Designing a minibinder for a DUF1488 family protein

The binder covers a patch of strands, loops and a short helix on a DUF1488 family protein from Sphingomonas gei. This surface is rich in acidic and polar side chains, with an exposed phenylalanine among them.

Target sequence: MTADQLEIDTRSVFDNIDARQVEFEAEVDGDDYQFAVQYSVLEALTGEAPDGDAEIKFNQMIDAVKDASLAALSRDSDREIIVVSENDLDQ

The starting binder has 92 residues and meets the target with its second and third helices: SLEEEIVRRILEILEEALNFLEEEFEEVKREGGKKEAYRTLSYGLVDAHRLINAASRVGGENMSEEDRRRLENLTARMYRLRFEVFREKRRQ

All structures and binding effects here are computed, and none has been tested by experiment. Each candidate swaps one or two binder residues in the running best, initially the starting design, and is compared with it.

1. In helix 3, Arg90 hydrogen-bonds to the backbone of the target's Asp32. What is the expected effect of R90K on binding? Essentially none is expected, so the running best stays. Lysine makes the same backbone bond, which suggests that either long, basic side chain can serve here.

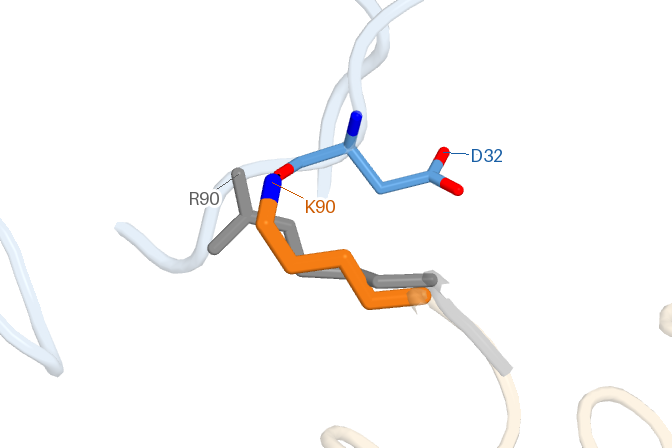
R90K beside the target's Asp32, with the old side chain gray, the new one orange and target residues blue. Here and below, any dashes link polar atoms that lie close in one sampled model; the description keeps to bonds found in a majority of the models.

2. His49 in helix 2 rests against the target's Phe14. True or false: the H49M candidate and the running best are predicted to bind about equally? False; the candidate is predicted to bind better and becomes the running best. Methionine also lies against Phe14, and its flexible, nonpolar chain may fit the ring better. The binder's Arg82 now touches that ring while Arg50 and Asn53 leave it, and Tyr79 gains a hydrogen bond to the target's Glu23.

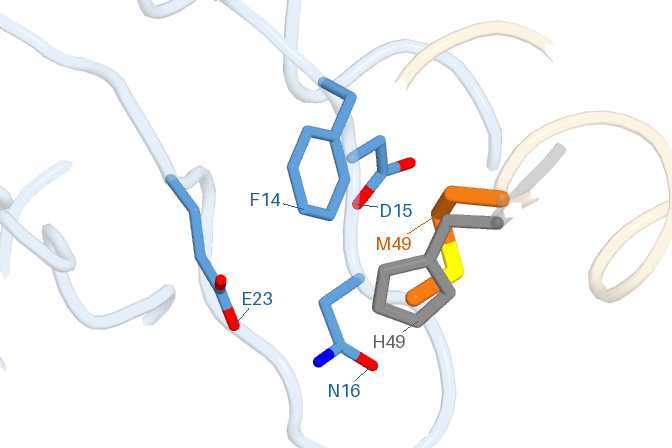
H49M with the target's Phe14, Asp15, Asn16 and Glu23.

3. Glu12 in helix 1 has no lasting contact with the target. What does E12D do to predicted affinity? It leaves it about where it was, and the swap is not kept. Aspartate makes no steady contact either, and shortening an acid away from the interface probably matters little.

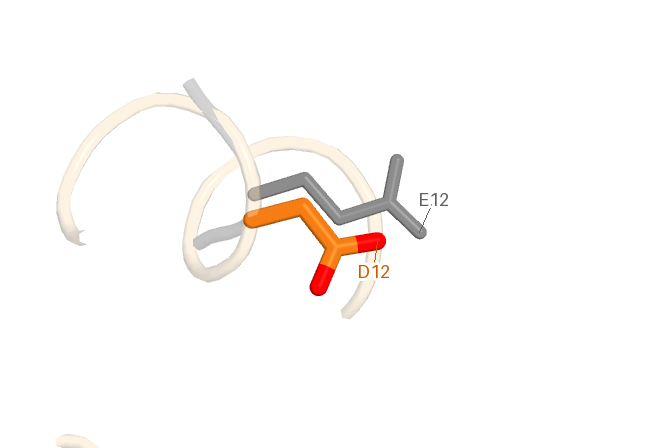
E12D, with no target residue near enough to draw.

4. Tyr43 in helix 2 hydrogen-bonds to the target's Asp9 and lies against Asp9 and Arg11. Phe86 in helix 3 covers the target's Glu25, Asp32, Tyr33 and Gln34. How is Y43E+F86M expected to affect binding? It is expected to diminish it greatly. Glu43 forms a salt bridge with Arg11 but puts negative charge near Asp9, while Met86 touches only Glu25. Repulsion and lost packing could both contribute.

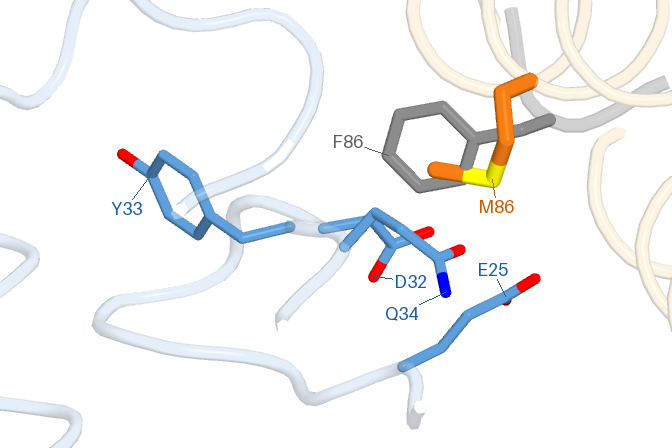
F86M with the target's Glu25, Asp32, Tyr33 and Gln34.

5. Asn53 in helix 2 hydrogen-bonds to the backbone of the target's Asp15 and touches Ile17. Is it true that N53H leaves predicted binding about equal to the running best? No; the candidate is predicted to bind worse. Histidine lies against the target's Phe14 and Ile17 but lacks the backbone bond, and the extra packing apparently does not make up for it.

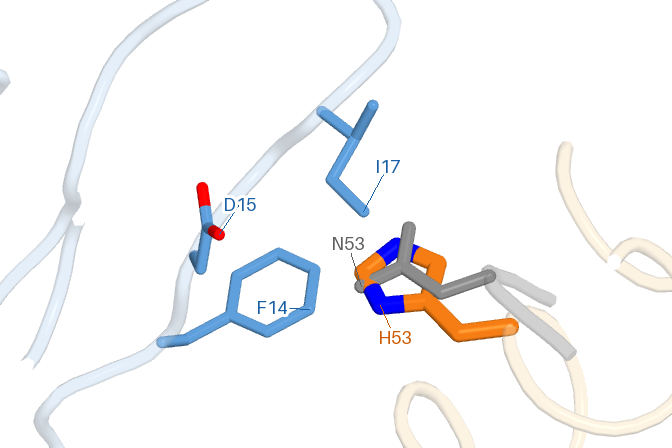
N53H with the target's Phe14, Asp15 and Ile17.

6. In helix 2, Val46 touches the target's Ser12 and Phe14, and Met49 touches Phe14. What does V46A+M49R do to predicted affinity? It raises it, and both swaps join H49M's successor as the new running best. Alanine keeps both of valine's contacts. Arg49 lies along Phe14 and the target's Asn16, hydrogen-bonds to Asn16 and forms a salt bridge with the target's Asp18. These added bonds are a plausible cause, though neither swap is tried alone.

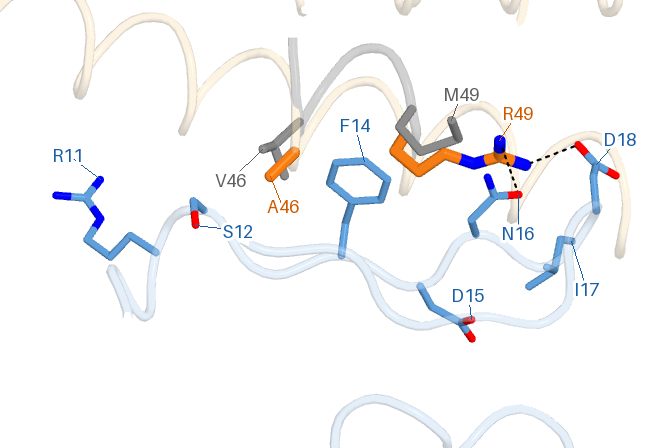
V46A+M49R with target residues including Ser12, Phe14, Asn16 and Asp18.

7. Ala46 sits against the target's Ser12 and Phe14, and Asn53 holds the backbone of Asp15 and touches Ile17. What effect on binding is expected from A46I+N53I? A large loss is expected. Ile46 only grazes the target, and Ile53 touches Phe14 but cannot make the backbone bond. The binder's Arg49 leaves Asn16 and Asp18 for the target's Glu23, so the bulkier pair may unsettle helix 2.

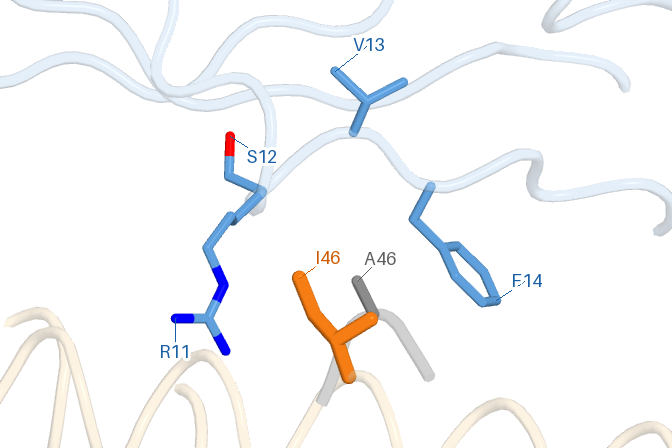
A46I with the target's Arg11, Ser12, Val13 and Phe14.

8. Phe86 spans the target's Glu25, Asp32, Tyr33 and Gln34. True or false: the F86R candidate and the running best are predicted to bind about equally? False; the candidate is predicted to bind far worse. Arginine forms a salt bridge with Glu25 and a hydrogen bond to Gln34, but gives up Asp32 and Tyr33, and the binder shifts on the target. Even among acids, a broad ring seems worth more here than a complementary charge.

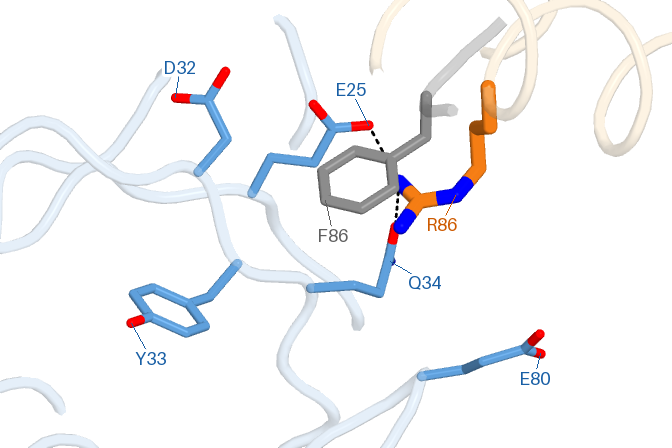
F86R with the target's Glu25, Asp32, Tyr33, Gln34 and Glu80.

9. Ala46 touches the target's Ser12 and Phe14, while Phe83 in helix 3 rests on the target's Glu80. What does A46Q+F83L do to predicted affinity? It reduces it sharply. Gln46 keeps Phe14 and bonds to the Ser12 backbone, but Leu83 scarcely reaches Glu80, and the binder's Arg49 loses Asn16 and Asp18. Crowding at 46 or thinner packing at 83 could be responsible.

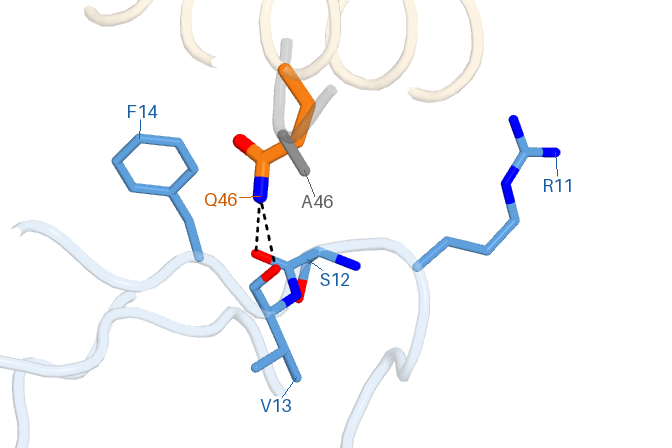
A46Q with the target's Arg11, Ser12, Val13 and Phe14.

10. Tyr79 in helix 3 lies against the target's Phe14 and hydrogen-bonds to Asn16. What is the expected effect of Y79R on binding? It is expected to weaken it greatly. Arginine finds no stable partner, and the binder's Arg49 loses its salt bridge with the target's Asp18. Tyrosine's rigid ring probably both supplies packing and holds its hydroxyl in place for bonding.

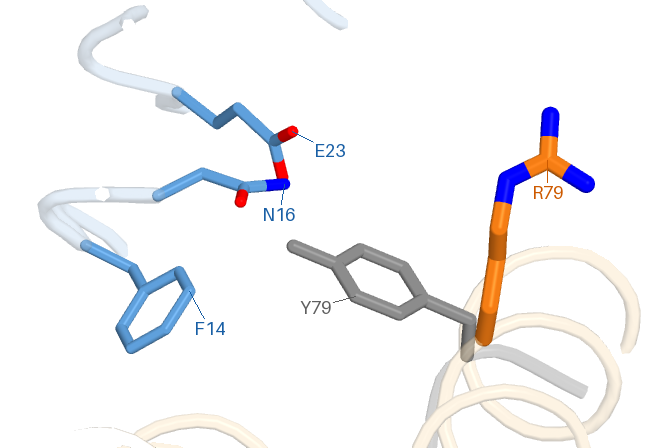
Y79R with the target's Phe14, Asn16 and Glu23.

11. Tyr79 meets the target's Phe14 and Asn16, and Phe86 covers Glu25 and Asp32 through Gln34. Is it true that Y79V+F86I is predicted to bind about as well as the running best? No; it is predicted to bind far worse. Val79 has no steady contact, and Ile86 touches only the target's Gln34 and Ile81. The binder's Arg39 gains salt bridges to the target's Asp9 and Asp32, but short, branched chains appear to be poor substitutes for the two rings.

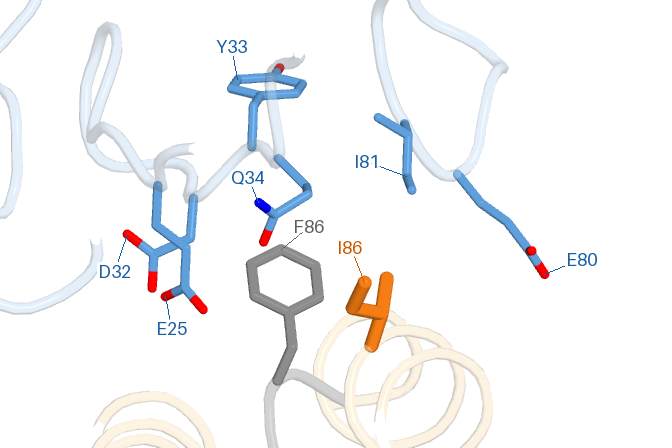
F86I with target residues including Glu25, Tyr33, Gln34 and Ile81.

12. Arg39 in helix 2 only brushes the target's Asp9, and Phe83 rests on Glu80. What does R39L+F83M do to predicted affinity? It lowers it greatly. Leu39 still brushes Asp9, and Met83 touches the target's Gln34 as well as Glu80, so the local contacts do not explain the drop. Removing positive charge near an acidic surface may matter, as may the loss of the binder's Arg49 bonds to Asn16 and Asp18.

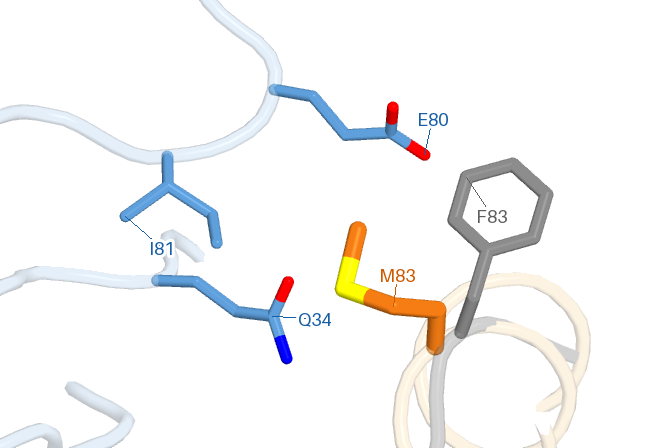
F83M with the target's Gln34, Glu80 and Ile81.

13. Tyr43 bonds to the target's Asp9 and lies against Asp9 and Arg11. Arg82 in helix 3 touches the target's Phe14 and forms a salt bridge with Glu23. How is Y43W+R82L expected to affect binding? It is expected to diminish it severely. Tryptophan reproduces tyrosine's contacts, whereas leucine loses both of arginine's and merely skims the target's Glu25 and Gln34. That makes R82L the likelier cause, although the pairing leaves this unproven.

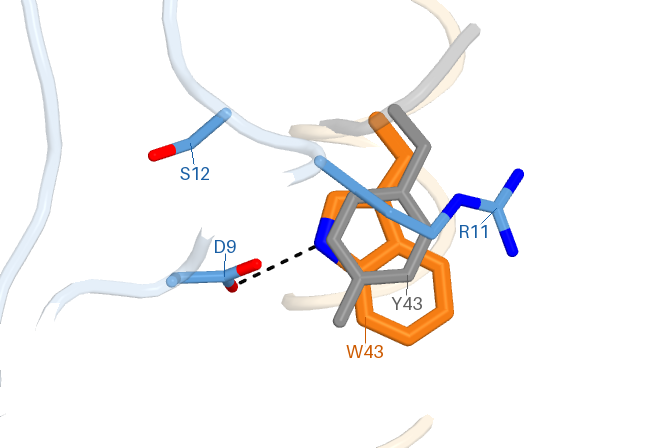
Y43W with the target's Asp9, Arg11 and Ser12.

14. Lys35 in helix 2 forms a salt bridge with the target's Asp32. True or false: the K35M candidate and the running best are predicted to bind about equally? False; the candidate is predicted to bind much worse. Methionine makes no lasting contact, and the binder's Lys89 also lets go of Asp32. Since methionine is similar in length, the missing charge is the likely reason.

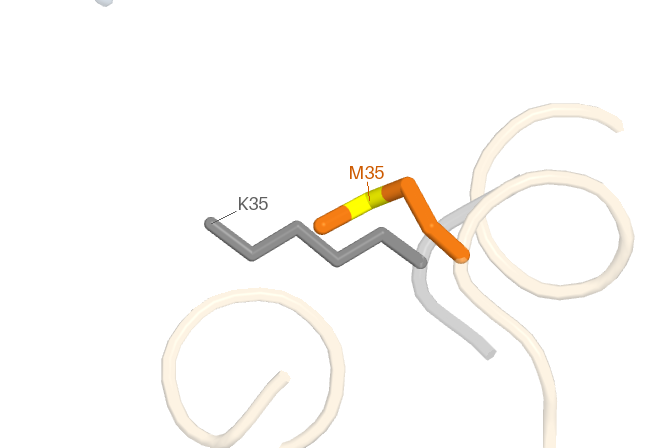
K35M, with the old binder laid onto the new pose and no target residue near enough to draw.

15. Arg49 engages the target's Phe14, Asn16 and Asp18, and Phe86 covers Glu25, Asp32, Tyr33 and Gln34. What does R49Y+F86M do to predicted affinity? It reduces it steeply. Tyr49 keeps the packing and the Asn16 hydrogen bond but cannot form the Asp18 salt bridge. Met86 retains only Glu25 and Gln34. Either loss, or both, could account for the result.

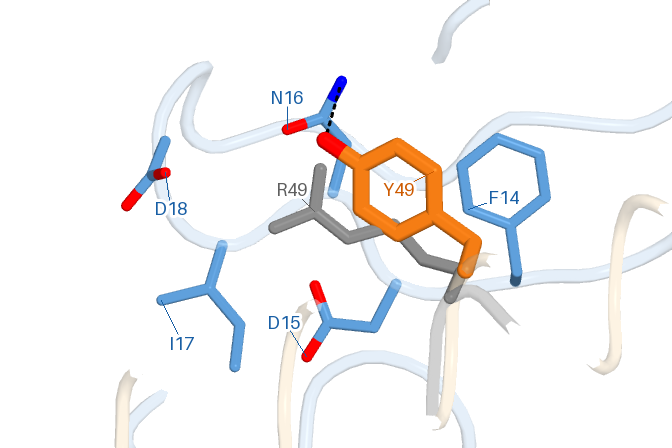
R49Y with target residues including Phe14, Asn16 and Asp18.

16. Arg82 lies against the target's Phe14 and pairs with Glu23. What effect on binding is expected from R82K? Binding is expected to weaken. Lysine keeps both contacts and adds a hydrogen bond to the target's Gln34, so the contacts alone offer no explanation. Arginine's flat guanidinium group may suit the space between ring and acid better.

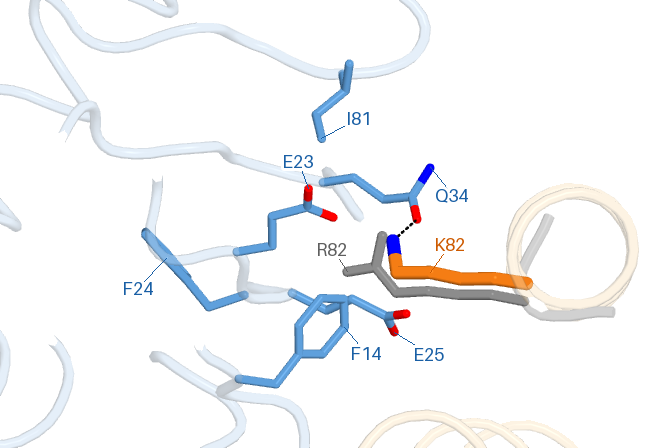
R82K with target residues including Phe14, Glu23 and Gln34.

17. Glu12 in helix 1 has no steady partner in the current running best. Is it true that E12D, tried on this design, is predicted to bind about equally? Yes, about equally, and the running best stays. Asp12 also remains clear of the target, which again suggests that the length of this acid is unimportant.

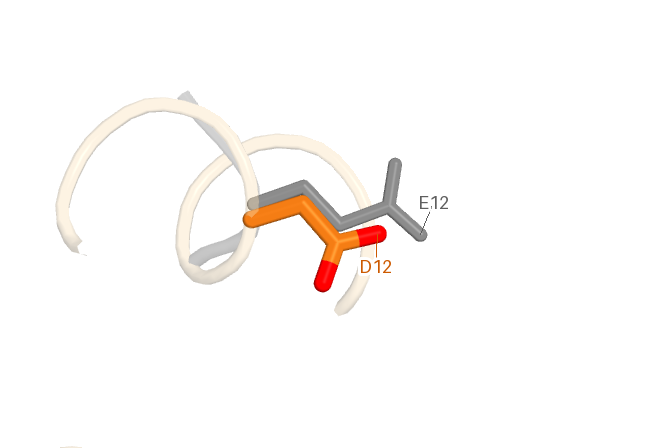
E12D, with no target residue close enough to show.

18. Asn53 bonds to the backbone of the target's Asp15 and touches Ile17. What does N53S do to predicted affinity? It cuts it sharply. Serine holds no steady contact, the binder moves on the target, and its Arg49 loses the target's Asn16. Serine is polar but probably too short; like histidine and isoleucine, it misses the backbone bond that asparagine makes.

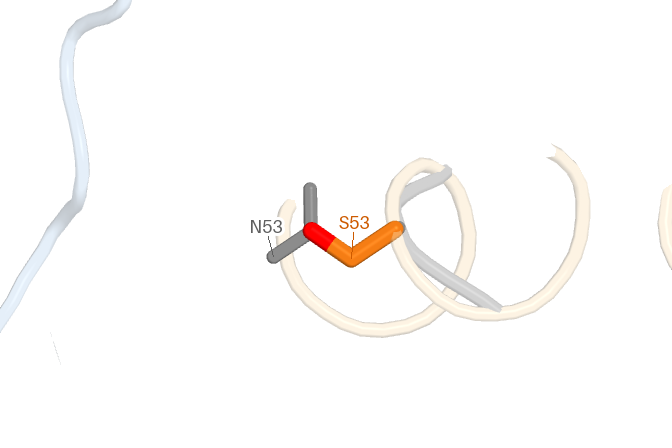
N53S, with the old binder laid onto the new pose and no target residue near enough to draw.

19. Tyr79 touches the target's Phe14 and bonds to Asn16. What is the expected effect of Y79E on binding? It is expected to diminish it greatly. Glutamate loses both contacts and brings negative charge close to the target's Glu23, while the binder's Arg49 loses its bond to Asn16. Repulsion may contribute, but arginine also does badly here, so losing tyrosine is probably the shared cause.

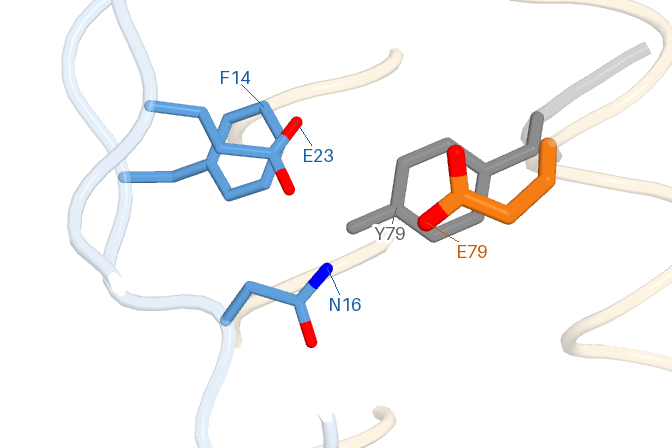
Y79E with the target's Phe14, Asn16 and Glu23.

The best design overall is candidate 6, which differs from the start by V46A+H49R. It is predicted to bind far better than the starting design, and its modelled interface is a confident one.

Final sequence: SLEEEIVRRILEILEEALNFLEEEFEEVKREGGKKEAYRTLSYGLADARRLINAASRVGGENMSEEDRRRLENLTARMYRLRFEVFREKRRQ

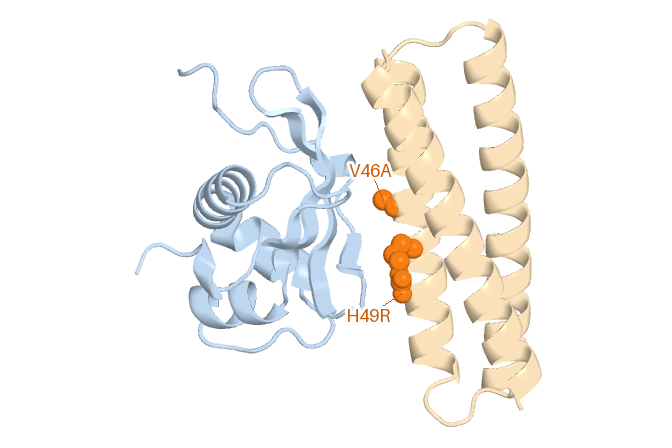
The whole final complex, with the target pale blue, the binder pale orange and the side chains that differ from the start as orange spheres.

The predictions favor a binder that surrounds the target's Phe14 while bonding to its polar neighbors. Arginine at binder position 49 reaches Asn16 and Asp18, tyrosine at 79 reaches Asn16, and arginine at 82 pairs with Glu23, all while touching that ring. Position 53 does best with asparagine, which reaches the Asp15 backbone. A small side chain seems to suit 46, though that evidence comes only from paired swaps.

At the other end of the patch, the predictions favor phenylalanine at binder position 86, spread over the target's Glu25 and Asp32 through Gln34, and lysine at 35 to pair with Asp32. Position 90 accepts arginine or lysine. Tyrosine at 43 and phenylalanine at 83 are sensible to keep, although neither is swapped alone.

The predictions argue against placing acids beside the target's Asp9 or Glu23, removing the positive charges that meet its acids, and trading the rings at 79 and 86 for nonaromatic chains. A new salt bridge is no guarantee of better predicted binding when it costs broad packing or a well-placed hydrogen bond.